# Substitutions in a minibinder against a Mesorhizobium sigma-70 factor

How does a small protein hold a surface that is both greasy and charged? This site on the DNA-directed RNA polymerase sigma-70 factor from Mesorhizobium mixes leucines and valines with arginines and exposed backbone, so a binder must cover hydrocarbon without stranding polar groups. All structures and binding outcomes here come from computation, not measurement.

Target sequence: MTHHELPRTASRQPRFRSADASSASVAAEIADERRRAIIEEIPRLRGYARALLRDRDAADDLVQDSLERALSRMANWTAGDTPRRWLLTIMHNLFIDQLRRAKRHAQAVTTVSETIDAIATSPQADRLVSVDVFSALQQINPERRAALVLVAVEGLSYDDARKVLGIPAGTLTSRIARGREELRSILEGVSRPGRPG

Starting minibinder, 91 residues: SSSKTKLSPDQVFNLFILIFLSAFIYLNDDDDDDEDEEKRKKKEKIKKIVEIYMEKFAEFLKMVFNGNSDEEEVNKYLNVDEAKEFFKLLQ

Predicted complex (target, then binder):
Amino acid sequence: MTHHELPRTASRQPRFRSADASSASVAAEIADERRRAIIEEIPRLRGYARALLRDRDAADDLVQDSLERALSRMANWTAGDTPRRWLLTIMHNLFIDQLRRAKRHAQAVTTVSETIDAIATSPQADRLVSVDVFSALQQINPERRAALVLVAVEGLSYDDARKVLGIPAGTLTSRIARGREELRSILEGVSRPGRPG
Amino acid sequence: SSSKTKLSPDQVFNLFILIFLSAFIYLNDDDDDDEDEEKRKKKEKIKKIVEIYMEKFAEFLKMVFNGNSDEEEVNKYLNVDEAKEFFKLLQ
Repeated sequence: MTHHELPRTASRQPRFRSADASSASVAAEIADERRRAIIEEIPRLRGYARALLRDRDAADDLVQDSLERALSRMANWTAGDTPRRWLLTIMHNLFIDQLRRAKRHAQAVTTVSETIDAIATSPQADRLVSVDVFSALQQINPERRAALVLVAVEGLSYDDARKVLGIPAGTLTSRIARGREELRSILEGVSRPGRPG
Repeated sequence: SSSKTKLSPDQVFNLFILIFLSAFIYLNDDDDDDEDEEKRKKKEKIKKIVEIYMEKFAEFLKMVFNGNSDEEEVNKYLNVDEAKEFFKLLQ
């Protein structure tokens, strides 16, 4: 909406009709293409946010904050970034900021954690349907959780995931390995028919 | 009878995520099985199935984002019987 404030008509910039008009038209087409690319990624961003945050409303807020940030920073979109990687980077940084603020608040208040017992109590015939995978993900360290979701759910390569997270390749590999083992332990209770929890 | 277990949009979403995470654990199990031809073929089969599910998941998200979360339509993307068959492969 910022450019609806251009002078009453763009034709009022006459001294650069040929080259400058062509450059402005190309820039406008690039900006429009970037907006469309952002819109096309919205469903995936919602999926990623839902995987990070159990609360649907909090996930929707994260998506909206990410979109607002992305639209305000389209000029910072660097060559070599795909729309998907760029948007995931923005969302990840906002997610980390939320965690840091929540940690400072929680230090003043005792935090109550929920167990995953509901998964183990499900009827055997409907066990898969009754699994609350988001509660399982919440038991995993948030930075490991983000790494897991980027590679397992978003399907990013390890190289793309490390760029989103802003970490060295070795750190990513370690987070994935640790997060995978934690998740395996949690999910083994889901795959065993009728076992007590 | 066909598709007796009808899933809500949230249940379909949860099931997709469970499939992706479980497949990731299986495919990245780093033991001495890389020389086993039968297991290598099984991992390739699972990768192909996951690719199909990722495409279905993207379309499912588009439908839900657009507000058309009719339970009949969401169950076309993933049902319980398909998920059970997939998890048998991970055994």

The binder's first helix lies along the target's hydrophobic residues, while its second reaches the target's Pro43 and Val153. Each variant is made from, and compared with, the best design so far, called the current lead.

## Met54His

What follows from Met54His in the second helix? Predicted affinity rises. Methionine only rests against the target's Val153, whereas histidine keeps that contact and hydrogen bonds to the valine's backbone. Supplying a polar partner without giving up packing probably explains the gain. This variant becomes the current lead.

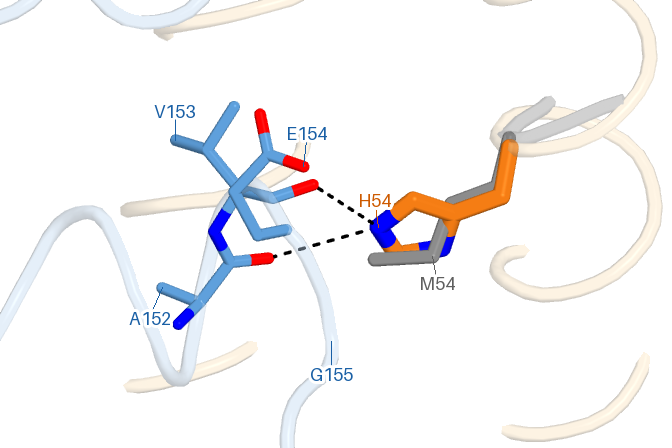
Met54His beside target Val153, Glu154 and Gly155, with the old side chain gray, the new one orange and target residues blue. Each close-up shows one of several predicted models, with close polar atoms joined by dashes; a bond that most other predictions lack is treated as absent in the text.

## Phe65His

How does Phe65His, farther along that helix, fare? It underperforms badly in silico. Phenylalanine lies against the target's Pro43 and Arg46, but the variant binds in a different modelled pose, with histidine hydrogen bonding to the target's Glu181 and Arg184. The loss may reflect this rearrangement more than the local chemistry. The current lead stands.

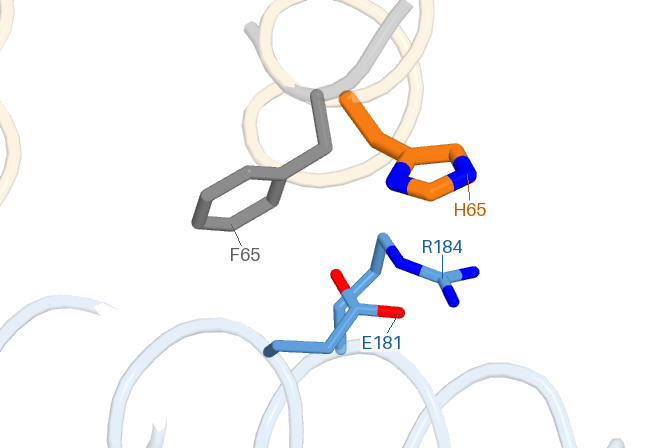
Phe65His near target Glu181 and Arg184, with the old binder overlaid on the new pose.

## Phe24Met and Lys62Arg

What happens when Phe24Met accompanies Lys62Arg? The variant is expected to be a much weaker binder and is dropped. Phe24 touches the target's Leu148, Val151, Ala152, Ile176 and Arg180; methionine retains only Leu148 and Ala152. The binder's Asp30 also loses its salt bridge to Arg180, while Arg62 meets the target's Pro43 as lysine did. Uncompensated losses around position 24 are a plausible cause, but neither substitution is tested alone.

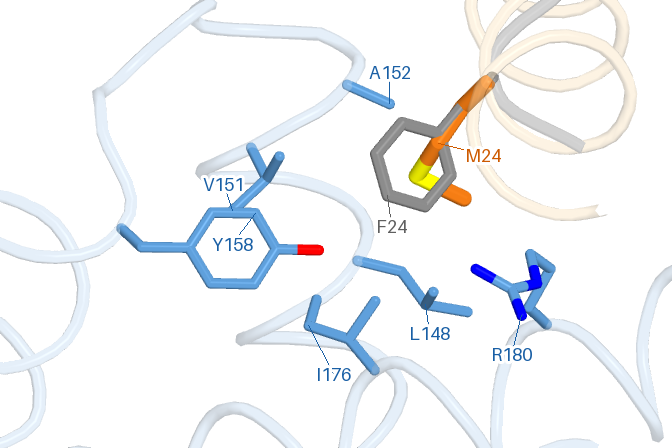
Phe24Met among target Leu148, Val151, Ala152, Ile176 and Arg180.

## Ile25Phe

What does Ile25Phe do in the first helix? Predicted affinity falls, so isoleucine stays. The ring keeps the target's Arg180 and Leu183 but trades Arg184 for Leu148. Some contacts form elsewhere, yet the binder's Leu15 and Leu18 lose the target's Leu128 and Leu187, respectively. The bulkier side chain may disturb how the whole helix sits.

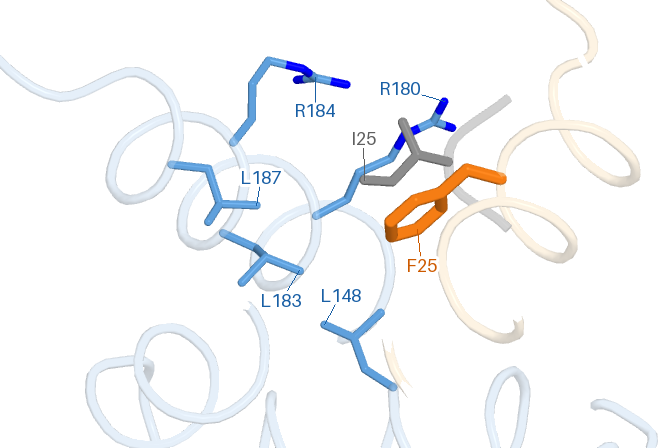
Ile25Phe with target Leu148, Arg180, Leu183 and Arg184.

## Leu15Arg

How does the first helix respond to Leu15Arg? The substitution is predicted to be severely damaging and is discarded. Leucine nestles against the target's Leu128; arginine finds no stable partner, and the pose changes. A charge seems poorly suited to this hydrophobic contact.

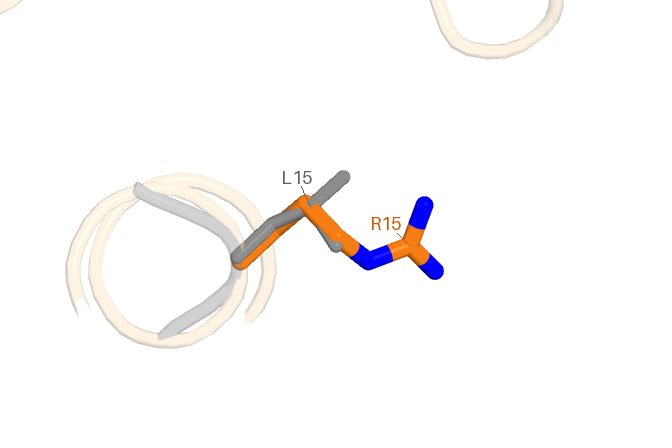
Leu15Arg with the old binder overlaid on the new pose and no target residue near enough to draw.

## Leu61Met and Phe65Leu

What comes of pairing Leu61Met with Phe65Leu in the second helix? The pair underperforms in silico and is not kept. Both positions preserve their contacts, with Met61 adding the target's Arg46 and Leu65 its Ile42. However, the binder's Asn14 and Ile25 no longer lean on the target's Phe134 and Arg180, respectively. Extra local contact need not improve the overall fit, and the responsible substitution is unclear.

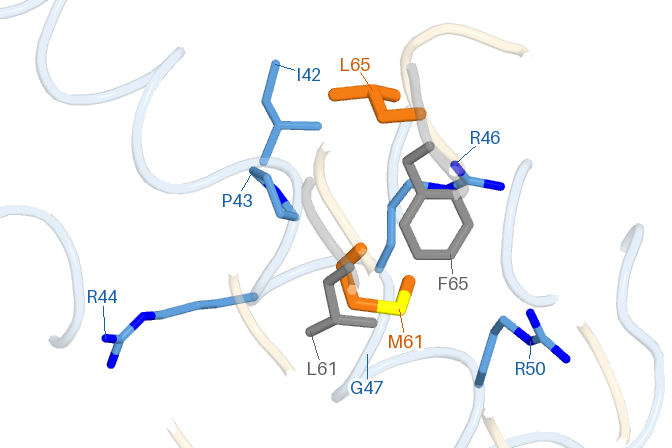
Leu61Met and Phe65Leu near target Ile42, Pro43 and Arg46.

## Phe13Trp

What is the effect of Phe13Trp in the first helix? It is predicted to be tolerated, with no real gain. Tryptophan keeps phenylalanine's contacts with the target's Gly47, Arg50 and Phe134 and extends to Arg46. There appears to be room for a larger ring but little reward for it. The current lead is unchanged.

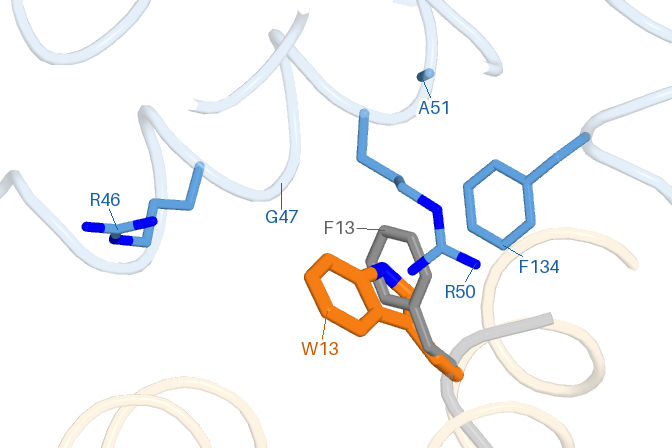
Phe13Trp beside target Arg46, Gly47, Arg50 and Phe134.

## Asn14Tyr and Ile25Met

Where do Asn14Tyr and Ile25Met leave the design? Predicted affinity falls sharply, and both are rejected. The variant cannot be placed reliably on the target, so its contacts are unknown. In the current lead, Asn14 hydrogen bonds to the backbone of the target's Val131 and Val133, and Ile25 lies against its Arg180, Leu183 and Arg184. Tyrosine probably cannot reproduce the compact amide's bonds, although methionine may share the blame.

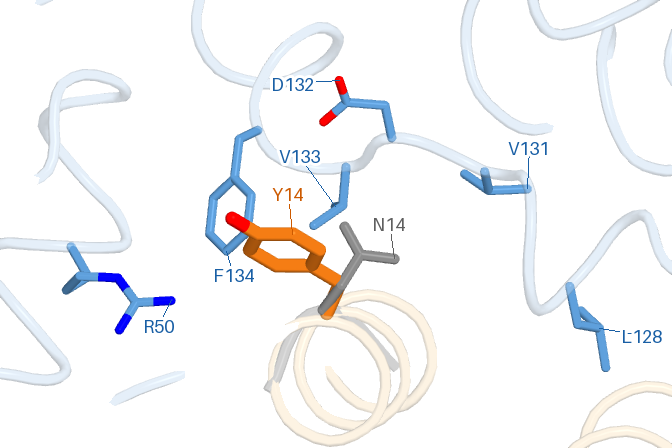
Asn14Tyr near target Val131, Val133 and Phe134, with the variant overlaid on the earlier pose.

## Pro9Ala and Phe13Glu

How do Pro9Ala and Phe13Glu perform together? The variant outperforms the current lead in silico and replaces it. Glu13 gives up the target's Gly47, keeps Phe134 and turns simple packing on Arg50 into a salt bridge. The binder's Lys62 also gains a salt bridge to the target's Glu40. Charge pairing is a plausible explanation. Neither proline nor alanine at position 9 holds a steady contact, but alanine could help by influencing the helix, so the credit cannot be divided.

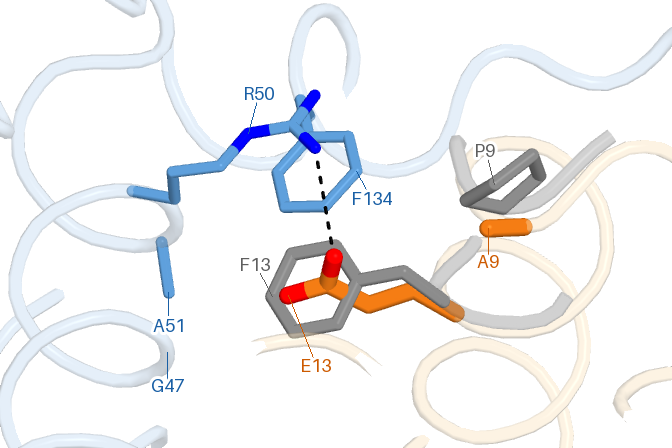
Pro9Ala and Phe13Glu, with target Gly47, Arg50 and Phe134.

## Phe65His with Ala9 and Glu13

What does Phe65His do in this background? Predicted affinity holds steady, and Phe65 is retained. Like phenylalanine, histidine sits against the target's Ile42 and Pro43, and it adds a hydrogen bond to Arg46. The same substitution earlier brought a large predicted loss and a different pose. Perhaps the added salt bridges now steady the arrangement; the outcome evidently depends on context.

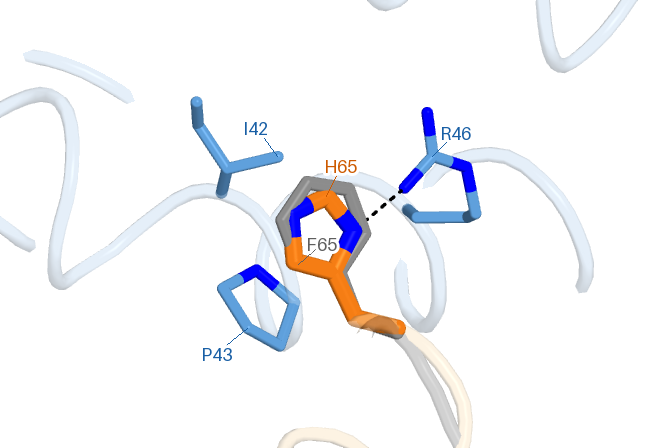
Phe65His beside target Ile42, Pro43 and Arg46.

## Ser22Arg and Ile25Leu

What results from Ser22Arg with Ile25Leu in the first helix? The pair is predicted to be tolerated, without displacing the current lead. Serine only grazes the target's Leu187, while arginine reaches its Leu128 and hydrogen bonds to the backbone there. Leu25 keeps the target's Leu183 and Arg184 and adds Arg180. Leucine's similar size may suit the space, and the exposure of water-loving groups may limit what the new bond is worth.

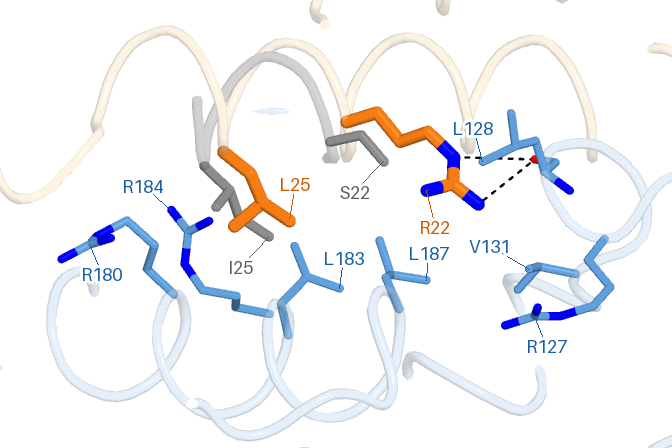
Ser22Arg and Ile25Leu with target Leu128, Arg180, Leu183 and Arg184.

## Phe65Tyr and Gln91Ala

How does the binder take Phe65Tyr plus Gln91Ala at its C-terminus? It performs about the same in silico, so neither is adopted. Tyrosine keeps the target's Ile42 and Pro43 and also touches Arg46. Alanine loses glutamine's faint contact with the target's Ser191, Arg192 and Pro193, which probably contributes little.

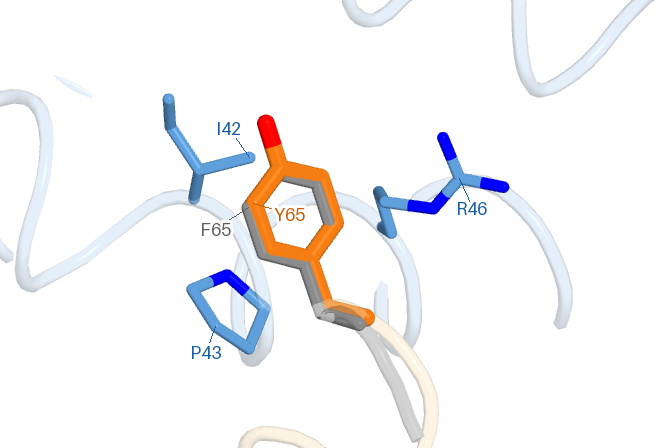
Phe65Tyr against target Ile42, Pro43 and Arg46.

## Phe24Asp and Phe57Tyr

What is the outcome of Phe24Asp with Phe57Tyr? Predicted affinity barely moves, and the current lead remains. Aspartate loses most of the ring's hydrophobic contacts, keeping the target's Ala152, but forms a salt bridge with its Arg180 as the binder's Asp30 loses one. Tyr57 settles onto the target's Val153, which phenylalanine only brushes, and the binder's Leu21 gains the target's Leu148. These gains may offset the lost packing. Unlike methionine earlier, aspartate keeps Arg180 paired, so a ring is apparently not the only option here.

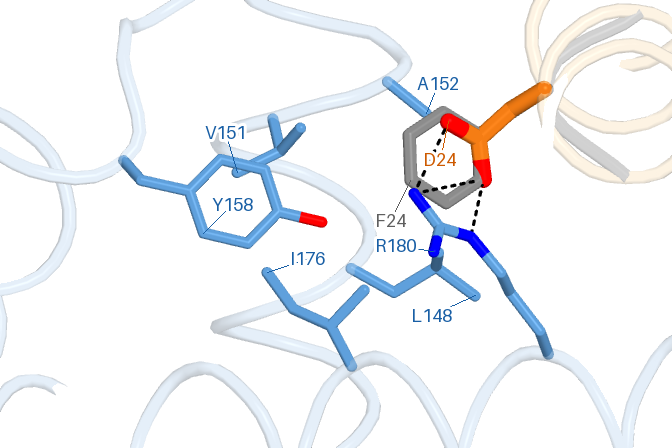
Phe24Asp among target Leu148, Ala152, Ile176 and Arg180.

## Ser22Arg and Phe65His

What happens when Ser22Arg joins Phe65His? The variant is expected to bind about as well as the current lead, which stays. Arg22 again bonds to the backbone of the target's Leu128. His65 preserves the Ile42 and Pro43 contacts on the target, this time without bonding to Arg46. The binder's Leu15 and Leu18 gain the target's Val129 as its Leu7 loses it, suggesting that contacts are mostly redistributed.

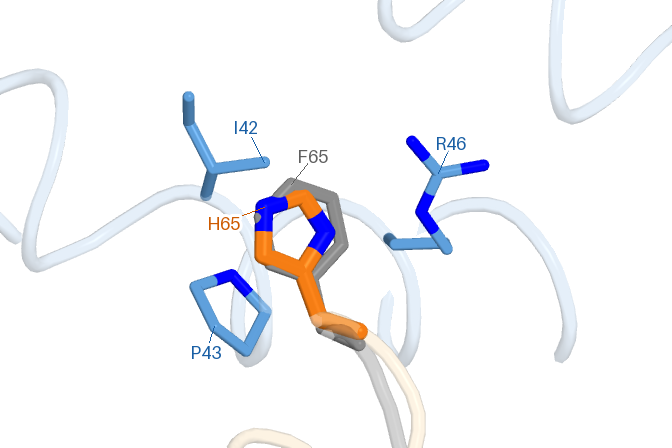
Phe65His near target Ile42, Pro43 and Arg46.

## Leu61Met and Phe87Arg

How does Leu61Met fare alongside Phe87Arg in the fourth helix? The combination is predicted to be damaging and is set aside. Met61 touches the target's Pro43 just as leucine does. Arg87 keeps the target's Leu128 but loses Ser191. Charge beside Leu128 may again be unfavorable, although both variants containing Leu61Met underperform in silico and the contacts do not settle the cause.

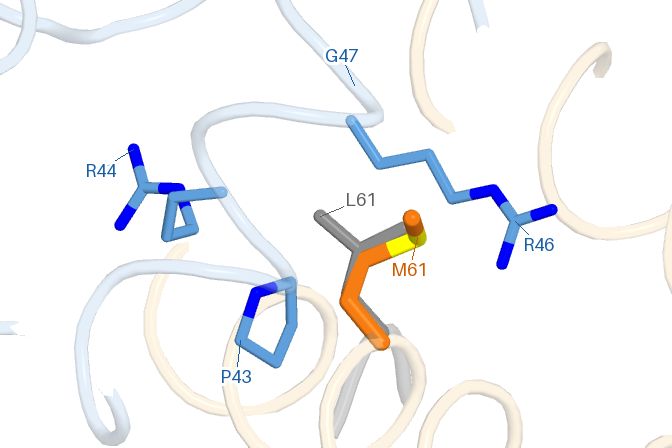
Leu61Met near target Pro43, Arg44, Arg46 and Gly47.

## The resulting design

The best design carries Pro9Ala, Phe13Glu and Met54His. It is expected to be a much stronger binder than the starting design, and its interface is modelled with confidence.

Final sequence: SSSKTKLSADQVENLFILIFLSAFIYLNDDDDDDEDEEKRKKKEKIKKIVEIYHEKFAEFLKMVFNGNSDEEEVNKYLNVDEAKEFFKLLQ

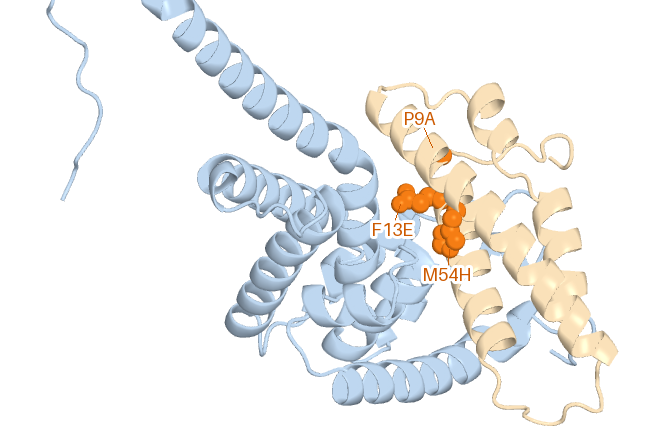
The final complex, with the target pale blue, the binder pale orange and side chains that differ from the start as orange spheres.

## What this target wants

The predictions favor a hydrophobic first helix supported by well-placed polar groups. The binder's Leu15, Ile17, Leu18, Phe20, Leu21 and Ile25 supply the greasy face, although only positions 15 and 25 are probed. Position 25 appears to suit isoleucine or leucine. Phe24 packs broadly, but aspartate paired with the target's Arg180 is tolerated alongside Tyr57.

Among polar groups, the clearest predicted gain is His54, which bonds to the backbone of the target's Val153. The predictions also favor Glu13, tested with Ala9, joining the binder's Asp10 at the target's Arg50, and they support keeping Asn14 against the backbone of the target's Val131 and Val133. With Ala9 and Glu13 present, position 65 accepts phenylalanine, tyrosine or histidine.

The predictions argue against arginine at binder position 15 and phenylalanine at 25. Tyr14, Met24, Met25, Met61, Arg62, Leu65 and Arg87 deserve caution, though each appears only in paired substitutions. Added contacts alone are a poor guide, since several variants gain them with no rise in predicted affinity.